The target is an EthD domain-containing protein from Dyadobacter, possibly just one domain of it: MFKITVIYPRTAEDDFNIGYYIDSHTPMIKELLGPYGLVKVDVEVGIAGAAPGSEPPYELICGIYFNDLVSLQTGMDAQGPTLIADVPNFTSVIPTMQISRVE

The starting binder is a nanobody: AVQLQASGGGFVQPGGSLRLSCAASGFTFSSYGMGWFRQAPGKEREFVSAISRRGRFTYYADSVKGRFTISRDNSKNTVYLQMNSLRAEDTATYYCAASRYSYPGKEELYVYWGQGTQVTVSS

Predicted structure:
């Protein structure tokens, strides 16, 4: 199992349209990557940091799962630019991305 | 101590307008999304509107879209609800609430709640 993790940092200067992400962007991910062997999409919305009363360090963390690395790379090569182009519709923040093997 | 002080309710005829205010203290207001909820007697509390922590994004229940406008002034630690074209079905106690995450309609994620202000729309 392979995963791309997309992390949107929480900053004092920016906002995040969580409603758009859940209602428009997440369905777009599923639609565009479905033909490339997408397994699932996880959306995690930050509510707190680990310390009591602390702010979450991230607005939102998205996990996008594939059975094999070739499918992940092929899907992201084909649809990644379109998905990145949607980011300004919900935030000005540039996300951090990582590809991982799920043990 | 955290406080959310809602005000601006009252009696108004159908088609009228009211502006609700909610003054916040005891927390970093600009770090929270804000929401308005309402509850009529004998009914469940329902989502009305929400605004992101910097005010860039707003959300509305379908029943109020186009008639109500949420706004905030982070320099005054205050969130507002402008209610225009009021109808009898808008009669309720209106509550402001704060969340580090303002997802529309998920009231369990709102951690601070105001006492409410009564809005009565009647001819």
């Amino acid at each position: 199992m392979f995963k791309i993790t997309v992390i949107y940092p929480r900053t004092a200067e920016d906002d995040f349209n969580i409603g758009y992400y859940i209602d428009s962007h997440t369905p777009m991910i599923k639609e565009l990557l479905g033909p490339y062997g997408l397994v699932k999409v996880d959306v995690e919305v930050g509510i707190a940091g680990a310390a009591p009363g602390s702010e979450p360090p991230y607005e939102l963390i998205c996990g996008i799962y594939f059975n094999d690395l070739v499918s992940l790379q092929t899907g992201m090569d084909a649809q990644g630019p379109t998905l990145i182009a949607d980011v300004p519709n919900f935030t000005s923040v540039i996300p951090t991305m990582q590809i991982s093997r799920v043990e | 101590a955290v406080q959310l002080q809602a005000s601006g309710g009252g009696f108004v005829q159908p088609g009228g307008s009211l502006r609700l205010s909610c003054a916040a203290s005891g927390f970093t207001f600009s770090s929270y999304g804000m929401g308005w909820f309402r509850q009529a007697p004998g009914k469940e509390r329902e989502f009305v509107s929400a605004i992101s922590r910097r005010g860039r994004f707003t959300y509305y229940a379908d029943s109020v879209k186009g008639r109500f406008t949420i706004s905030r002034d982070n320099s005054k630690n205050t969130v507002y609800l402008q209610m225009n074209s009021l109808r009898a079905e808008d009669t309720a106690t209106y509550y402001c609430a704060a969340s580090r995450y303002s997802y529309p309609g998920k009231e369990e994620l709102y951690v601070y709640w105001g006492q409410g202000t009564q809005v009565t729309v009647s001819s």

The site is largely loop, with an acidic stretch at target E13, D14 and D15. Target R10, E55 and E59 add further charges, while target F16, I18, V45 and I47 offer hydrophobic surface.

Numbering runs sequentially along each chain, without an antibody scheme. All structures and binding effects here come from computation rather than measurement. Each mutant is made from, and compared with, the working design, meaning the best binder so far.

## Mutant 1: three CDR2 positions

Is this binder improved by S52→Q/R53→N/Y59→L? It appears not; predicted binding worsens greatly. Binder S52 and Y59 originally hydrogen-bond to target D15 and N17 respectively, and binder R53 forms a salt bridge with target E59. The mutant has no reliable pose, and no single change can be blamed.

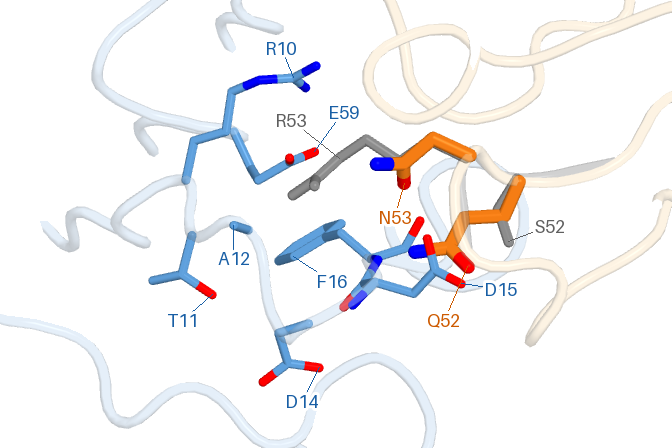
R53→N and S52→Q are laid onto the earlier pose near target R10, D15 and E59, with old side chains gray, new ones orange and target residues blue. Each close-up shows one of several predicted models, with close polar atoms joined by dashes; the text goes by what most predictions agree on, which may be fewer bonds.

## Mutant 2: all three loops

Is binding impaired by S31→E/R53→E/Y103→L? Yes, it is predicted to be severely impaired. Beforehand, binder S31 hydrogen-bonds to target E55, binder R53 pairs with target E59, and binder Y103 rests against target I18. Placing glutamates near acids may cause repulsion, but no dependable pose emerges to show it.

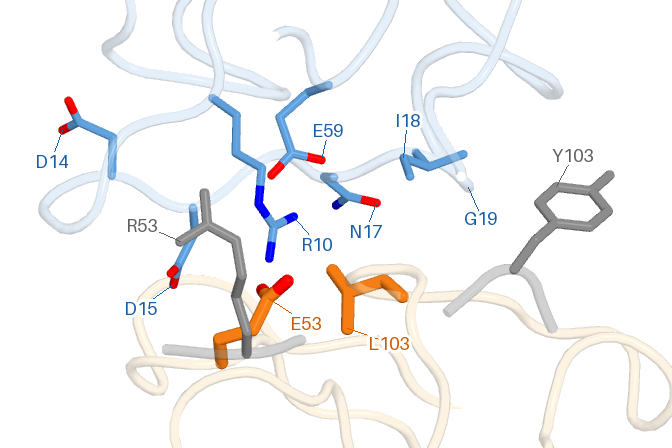
R53→E and Y103→L are shown with target R10, I18 and E59.

## Mutant 3: histidine at 100

Is the R100→H mutant predicted to bind more strongly? Yes, it appears to. The arginine forms a salt bridge with target E55 but sits near the positive target R10. Histidine lies against target E55 and P56, and its backbone hydrogen-bonds to target R10. Relief of repulsion probably outweighs the lost salt bridge. This becomes the working design.

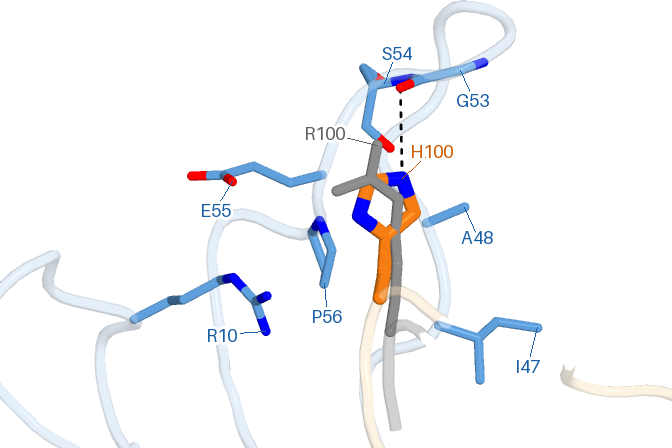
R100→H is shown with target R10, E55 and P56.

## Mutant 4: glutamine at 53

Does R53→Q weaken or strengthen the binder's predicted grip? It weakens it. Although close to target R10, the arginine pairs with target E59 and hydrogen-bonds to the backbone of target T11 and D14. Glutamine only grazes target R10 and D15. A new salt bridge from binder R56 to target D14 apparently fails to compensate.

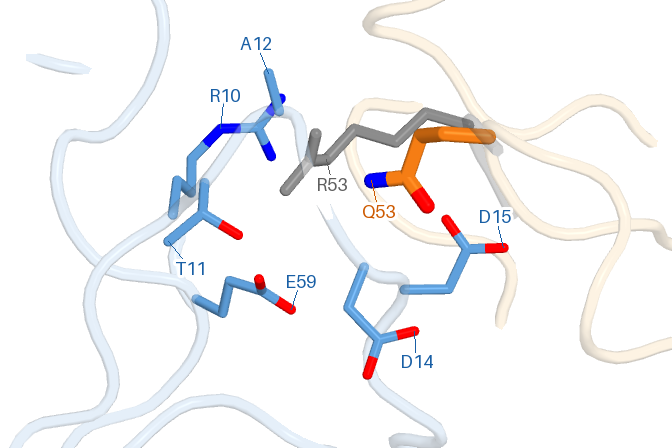
R53→Q is shown with target T11, D14 and E59.

## Mutant 5: tyrosine at 57

Is binding gained or reduced with F57→Y? Neither; the prediction is about the same. Both rings lie against target D15, F16 and N17, so the added hydroxyl seems merely tolerated. The working design keeps phenylalanine.

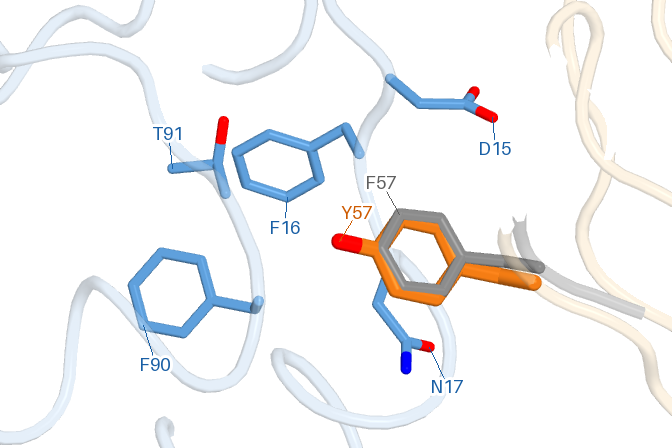
F57→Y is shown with target D15, F16 and N17.

## Mutant 6: CDR2 and CDR3 together

Is this binder improved by F57→S/H100→R/E108→Y? It appears not; computed binding falls sharply. The changes remove the ring beside target F16 and restore the arginine that sat near target R10, while binder E108 has no consistent contact to lose. The first two may both hurt, but the mutant cannot be placed reliably.

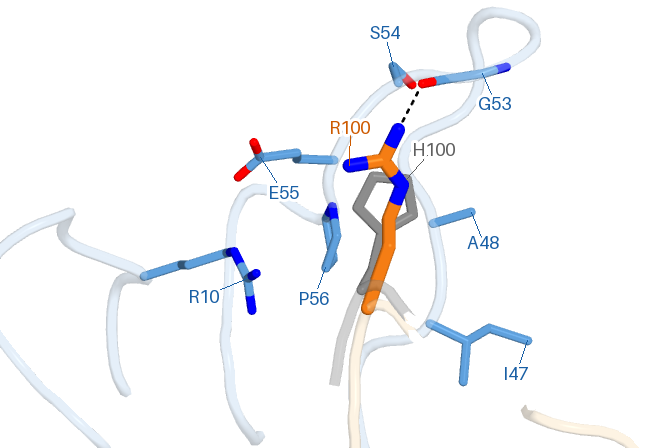
H100→R is shown with target R10, E55 and P56.

## Mutant 7: lysine at 56

Is binding impaired by R56→K? No, it is predicted to be preserved. Either residue touches target D15 and hydrogen-bonds to it through the binder backbone, which probably explains the tolerance. The working design keeps arginine.

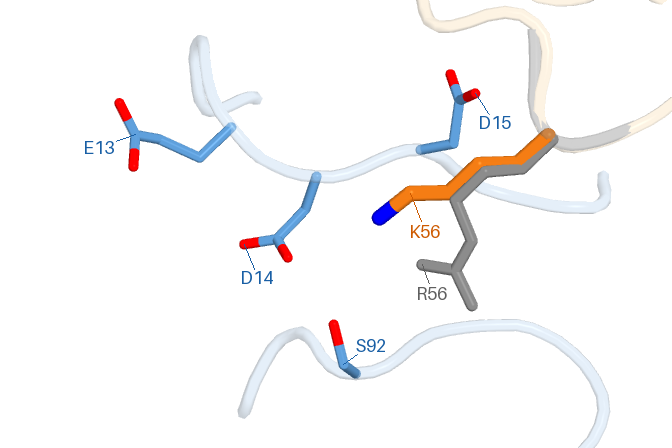
R56→K is shown with target E13, D14 and D15.

## Mutant 8: arginine at 101

Is the Y101→R mutant predicted to bind more strongly? No, it appears to bind more weakly. Tyrosine lies against target I18, V45 and E59. Arginine gains a salt bridge with target E59 and a hydrogen bond to the backbone of target G46, but leaves target V45 and approaches target R10. Repulsion and lost aromatic packing may outweigh the new bonds.

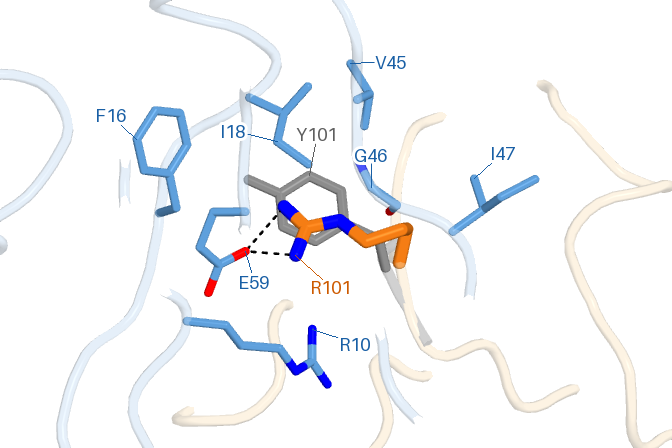
Y101→R is shown with target R10, V45, G46 and E59.

## Mutant 9: arginine at 57

Does F57→R weaken or strengthen the modelled grip? It weakens it greatly. A flexible, charged chain replaces the ring covering target D15, F16 and N17, and no trustworthy pose remains. Nearby acids do not appear to make this a good place for positive charge.

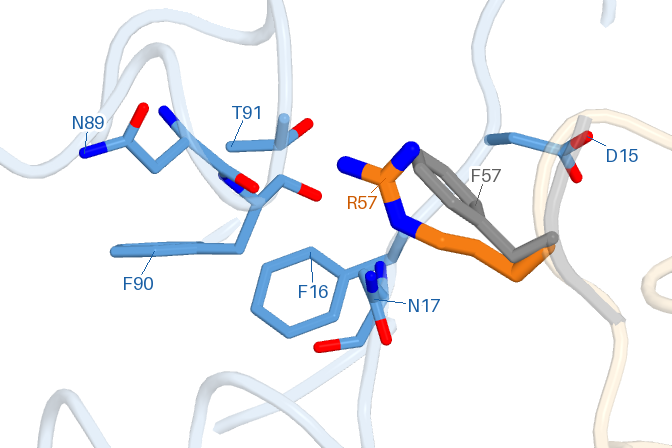
F57→R is laid onto the earlier pose beside target D15, F16 and N17.

## Mutant 10: serine at 55

Is predicted binding gained or reduced with G55→S? Reduced. Both residues hydrogen-bond through their backbone to target D15, so the contacts do not explain the loss. Glycine may allow a CDR2 turn that serine strains.

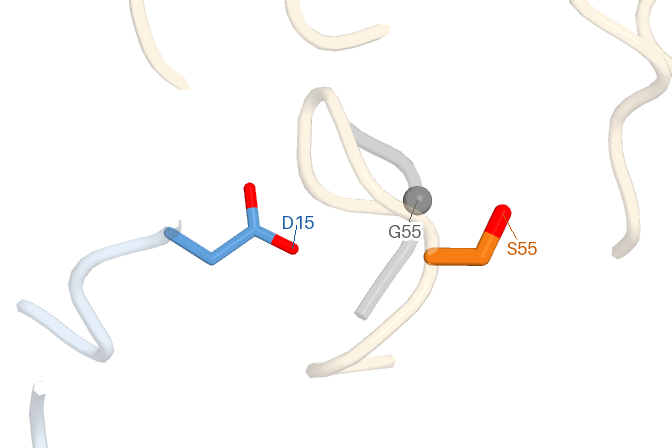
G55→S is shown with target D15.

## Mutant 11: serine at 57

Is this binder improved by F57→S? It appears not; modelled binding worsens. Serine trades the ring's packing for a hydrogen bond to target N17. Binder Y59 and H100 also lose hydrogen bonds to target I18 and R10 respectively. Since tyrosine is tolerated and arginine is not, this position seems to need an aromatic ring.

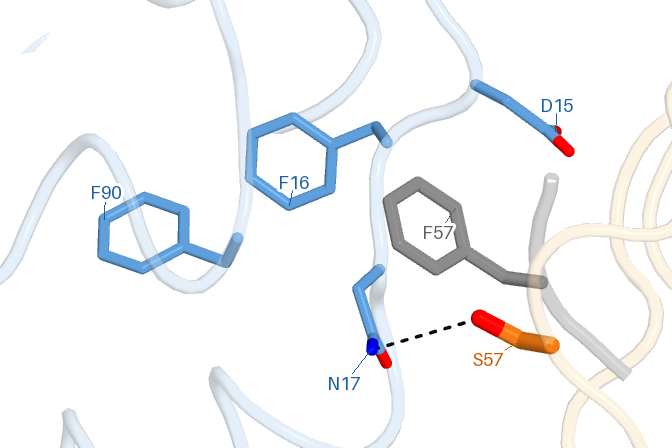
F57→S is shown with target D15, F16 and N17.

## Mutant 12: a change in each loop

Is binding impaired by S31→D/R56→M/Y101→W? Yes, according to the prediction. Aspartate puts a negative charge beside target E55, where serine offers a hydrogen bond. Methionine keeps the contacts with target D15, and tryptophan keeps target I18 and V45 but loses target E59. The charge clash is a plausible cause, though it is not tested alone.

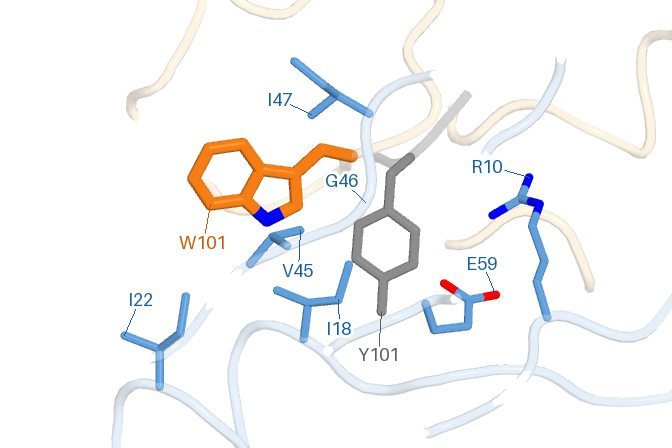
Y101→W is shown with target I18, V45 and E59.

## Mutant 13: isoleucine at 59

Is the Y59→I mutant predicted to bind more strongly? No, it appears weaker. Tyrosine hydrogen-bonds to target N17 and the backbone of target I18, and touches target G19. Isoleucine makes no lasting contact, probably because it lacks both the reach and the hydroxyl.

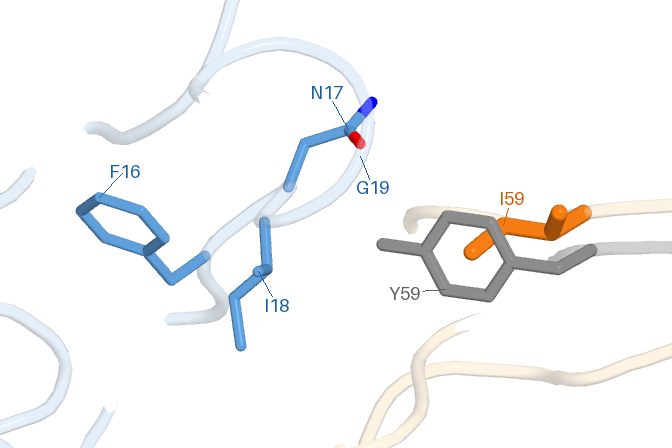
Y59→I is shown with target N17, I18 and G19.

## Mutant 14: glycine at 103

Does Y103→G weaken or strengthen the expected grip? It strengthens it. Tyrosine leans on target I18 and I22, whereas glycine only brushes I18. However, binder P104 now meets target G19, and binder Y59 gains a hydrogen bond to that residue's backbone. Removing the ring may let its neighbours settle closer to the helix. This becomes the working design.

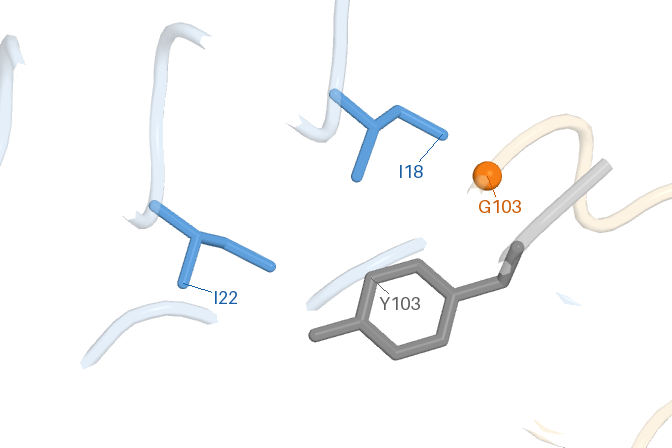
Y103→G is shown with target I18 and I22.

## Mutant 15: position 56 revisited

Is binding gained or reduced with R56→K now that the binder carries G103? Neither; computed binding is essentially unchanged. Lysine again reproduces arginine's contacts with target D15, and the working design stays as it is.

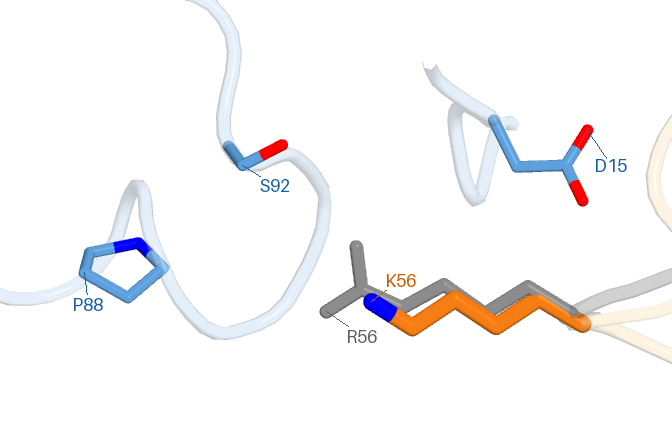
R56→K is shown with target D15, P88 and S92.

## Mutant 16: familiar changes combined

Is this binder improved by R53→Q/R56→K/F57→Y? It appears so; predicted binding strengthens. Glutamine gives up arginine's bonds, including the salt bridge with target E59, but removes a positive charge beside target R10. Lysine adds a salt bridge with target D14, and tyrosine preserves the ring contacts.

Charge relief and the new pairing may help. Yet R53→Q alone makes a similar trade and loses ground in a binder that still has Y103, while the other two changes are neutral alone. The contacts do not fully explain the gain, so credit stays with the combination, which is carried forward.

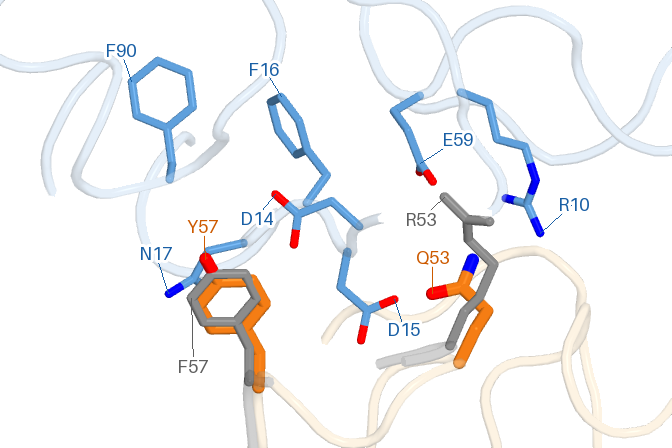
R53→Q and F57→Y are shown with target R10, D15, F16 and E59.

## What this target wants

The best design carries R53→Q/R56→K/F57→Y/R100→H/Y103→G. It is predicted to bind far better than the starting nanobody, with moderate confidence in the modelled interface.

Its sequence is: AVQLQASGGGFVQPGGSLRLSCAASGFTFSSYGMGWFRQAPGKEREFVSAISQRGKYTYYADSVKGRFTISRDNSKNTVYLQMNSLRAEDTATYYCAASHYSGPGKEELYVYWGQGTQVTVSS

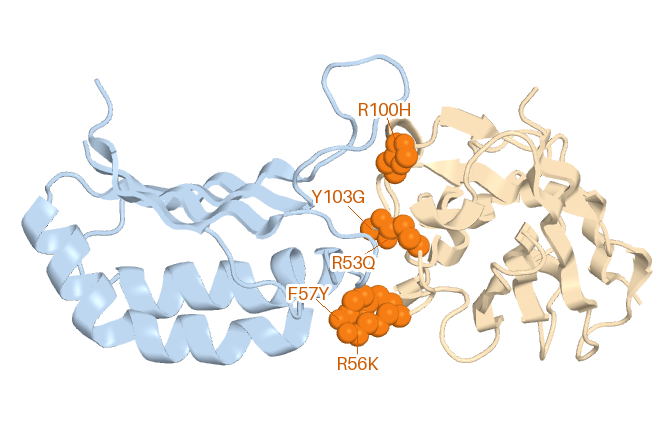
The whole final complex shows the target in pale blue and the binder in pale orange, with side chains that differ from the start as orange spheres.

The predictions favor a CDR2 that holds target D15 through binder S52 and the backbone of binder residues 54 to 56. In that loop, they prefer glycine at 55, phenylalanine or tyrosine at 57, and tyrosine at 59 to reach target N17 through G19. Binder position 56 accepts arginine or lysine. Glutamine at binder 53 is favored only in the combination with binder K56, Y57 and G103.

In CDR3, they favor histidine over arginine at 100, tyrosine at 101 against target I18 and V45, and glycine over tyrosine at 103. They disfavor arginine or serine at binder 57, isoleucine at binder 59, and possibly acids at binder 31, beside target E55. Although the site is acidic, a CDR3 arginine that gains a salt bridge while approaching target R10 is predicted to be a poor trade.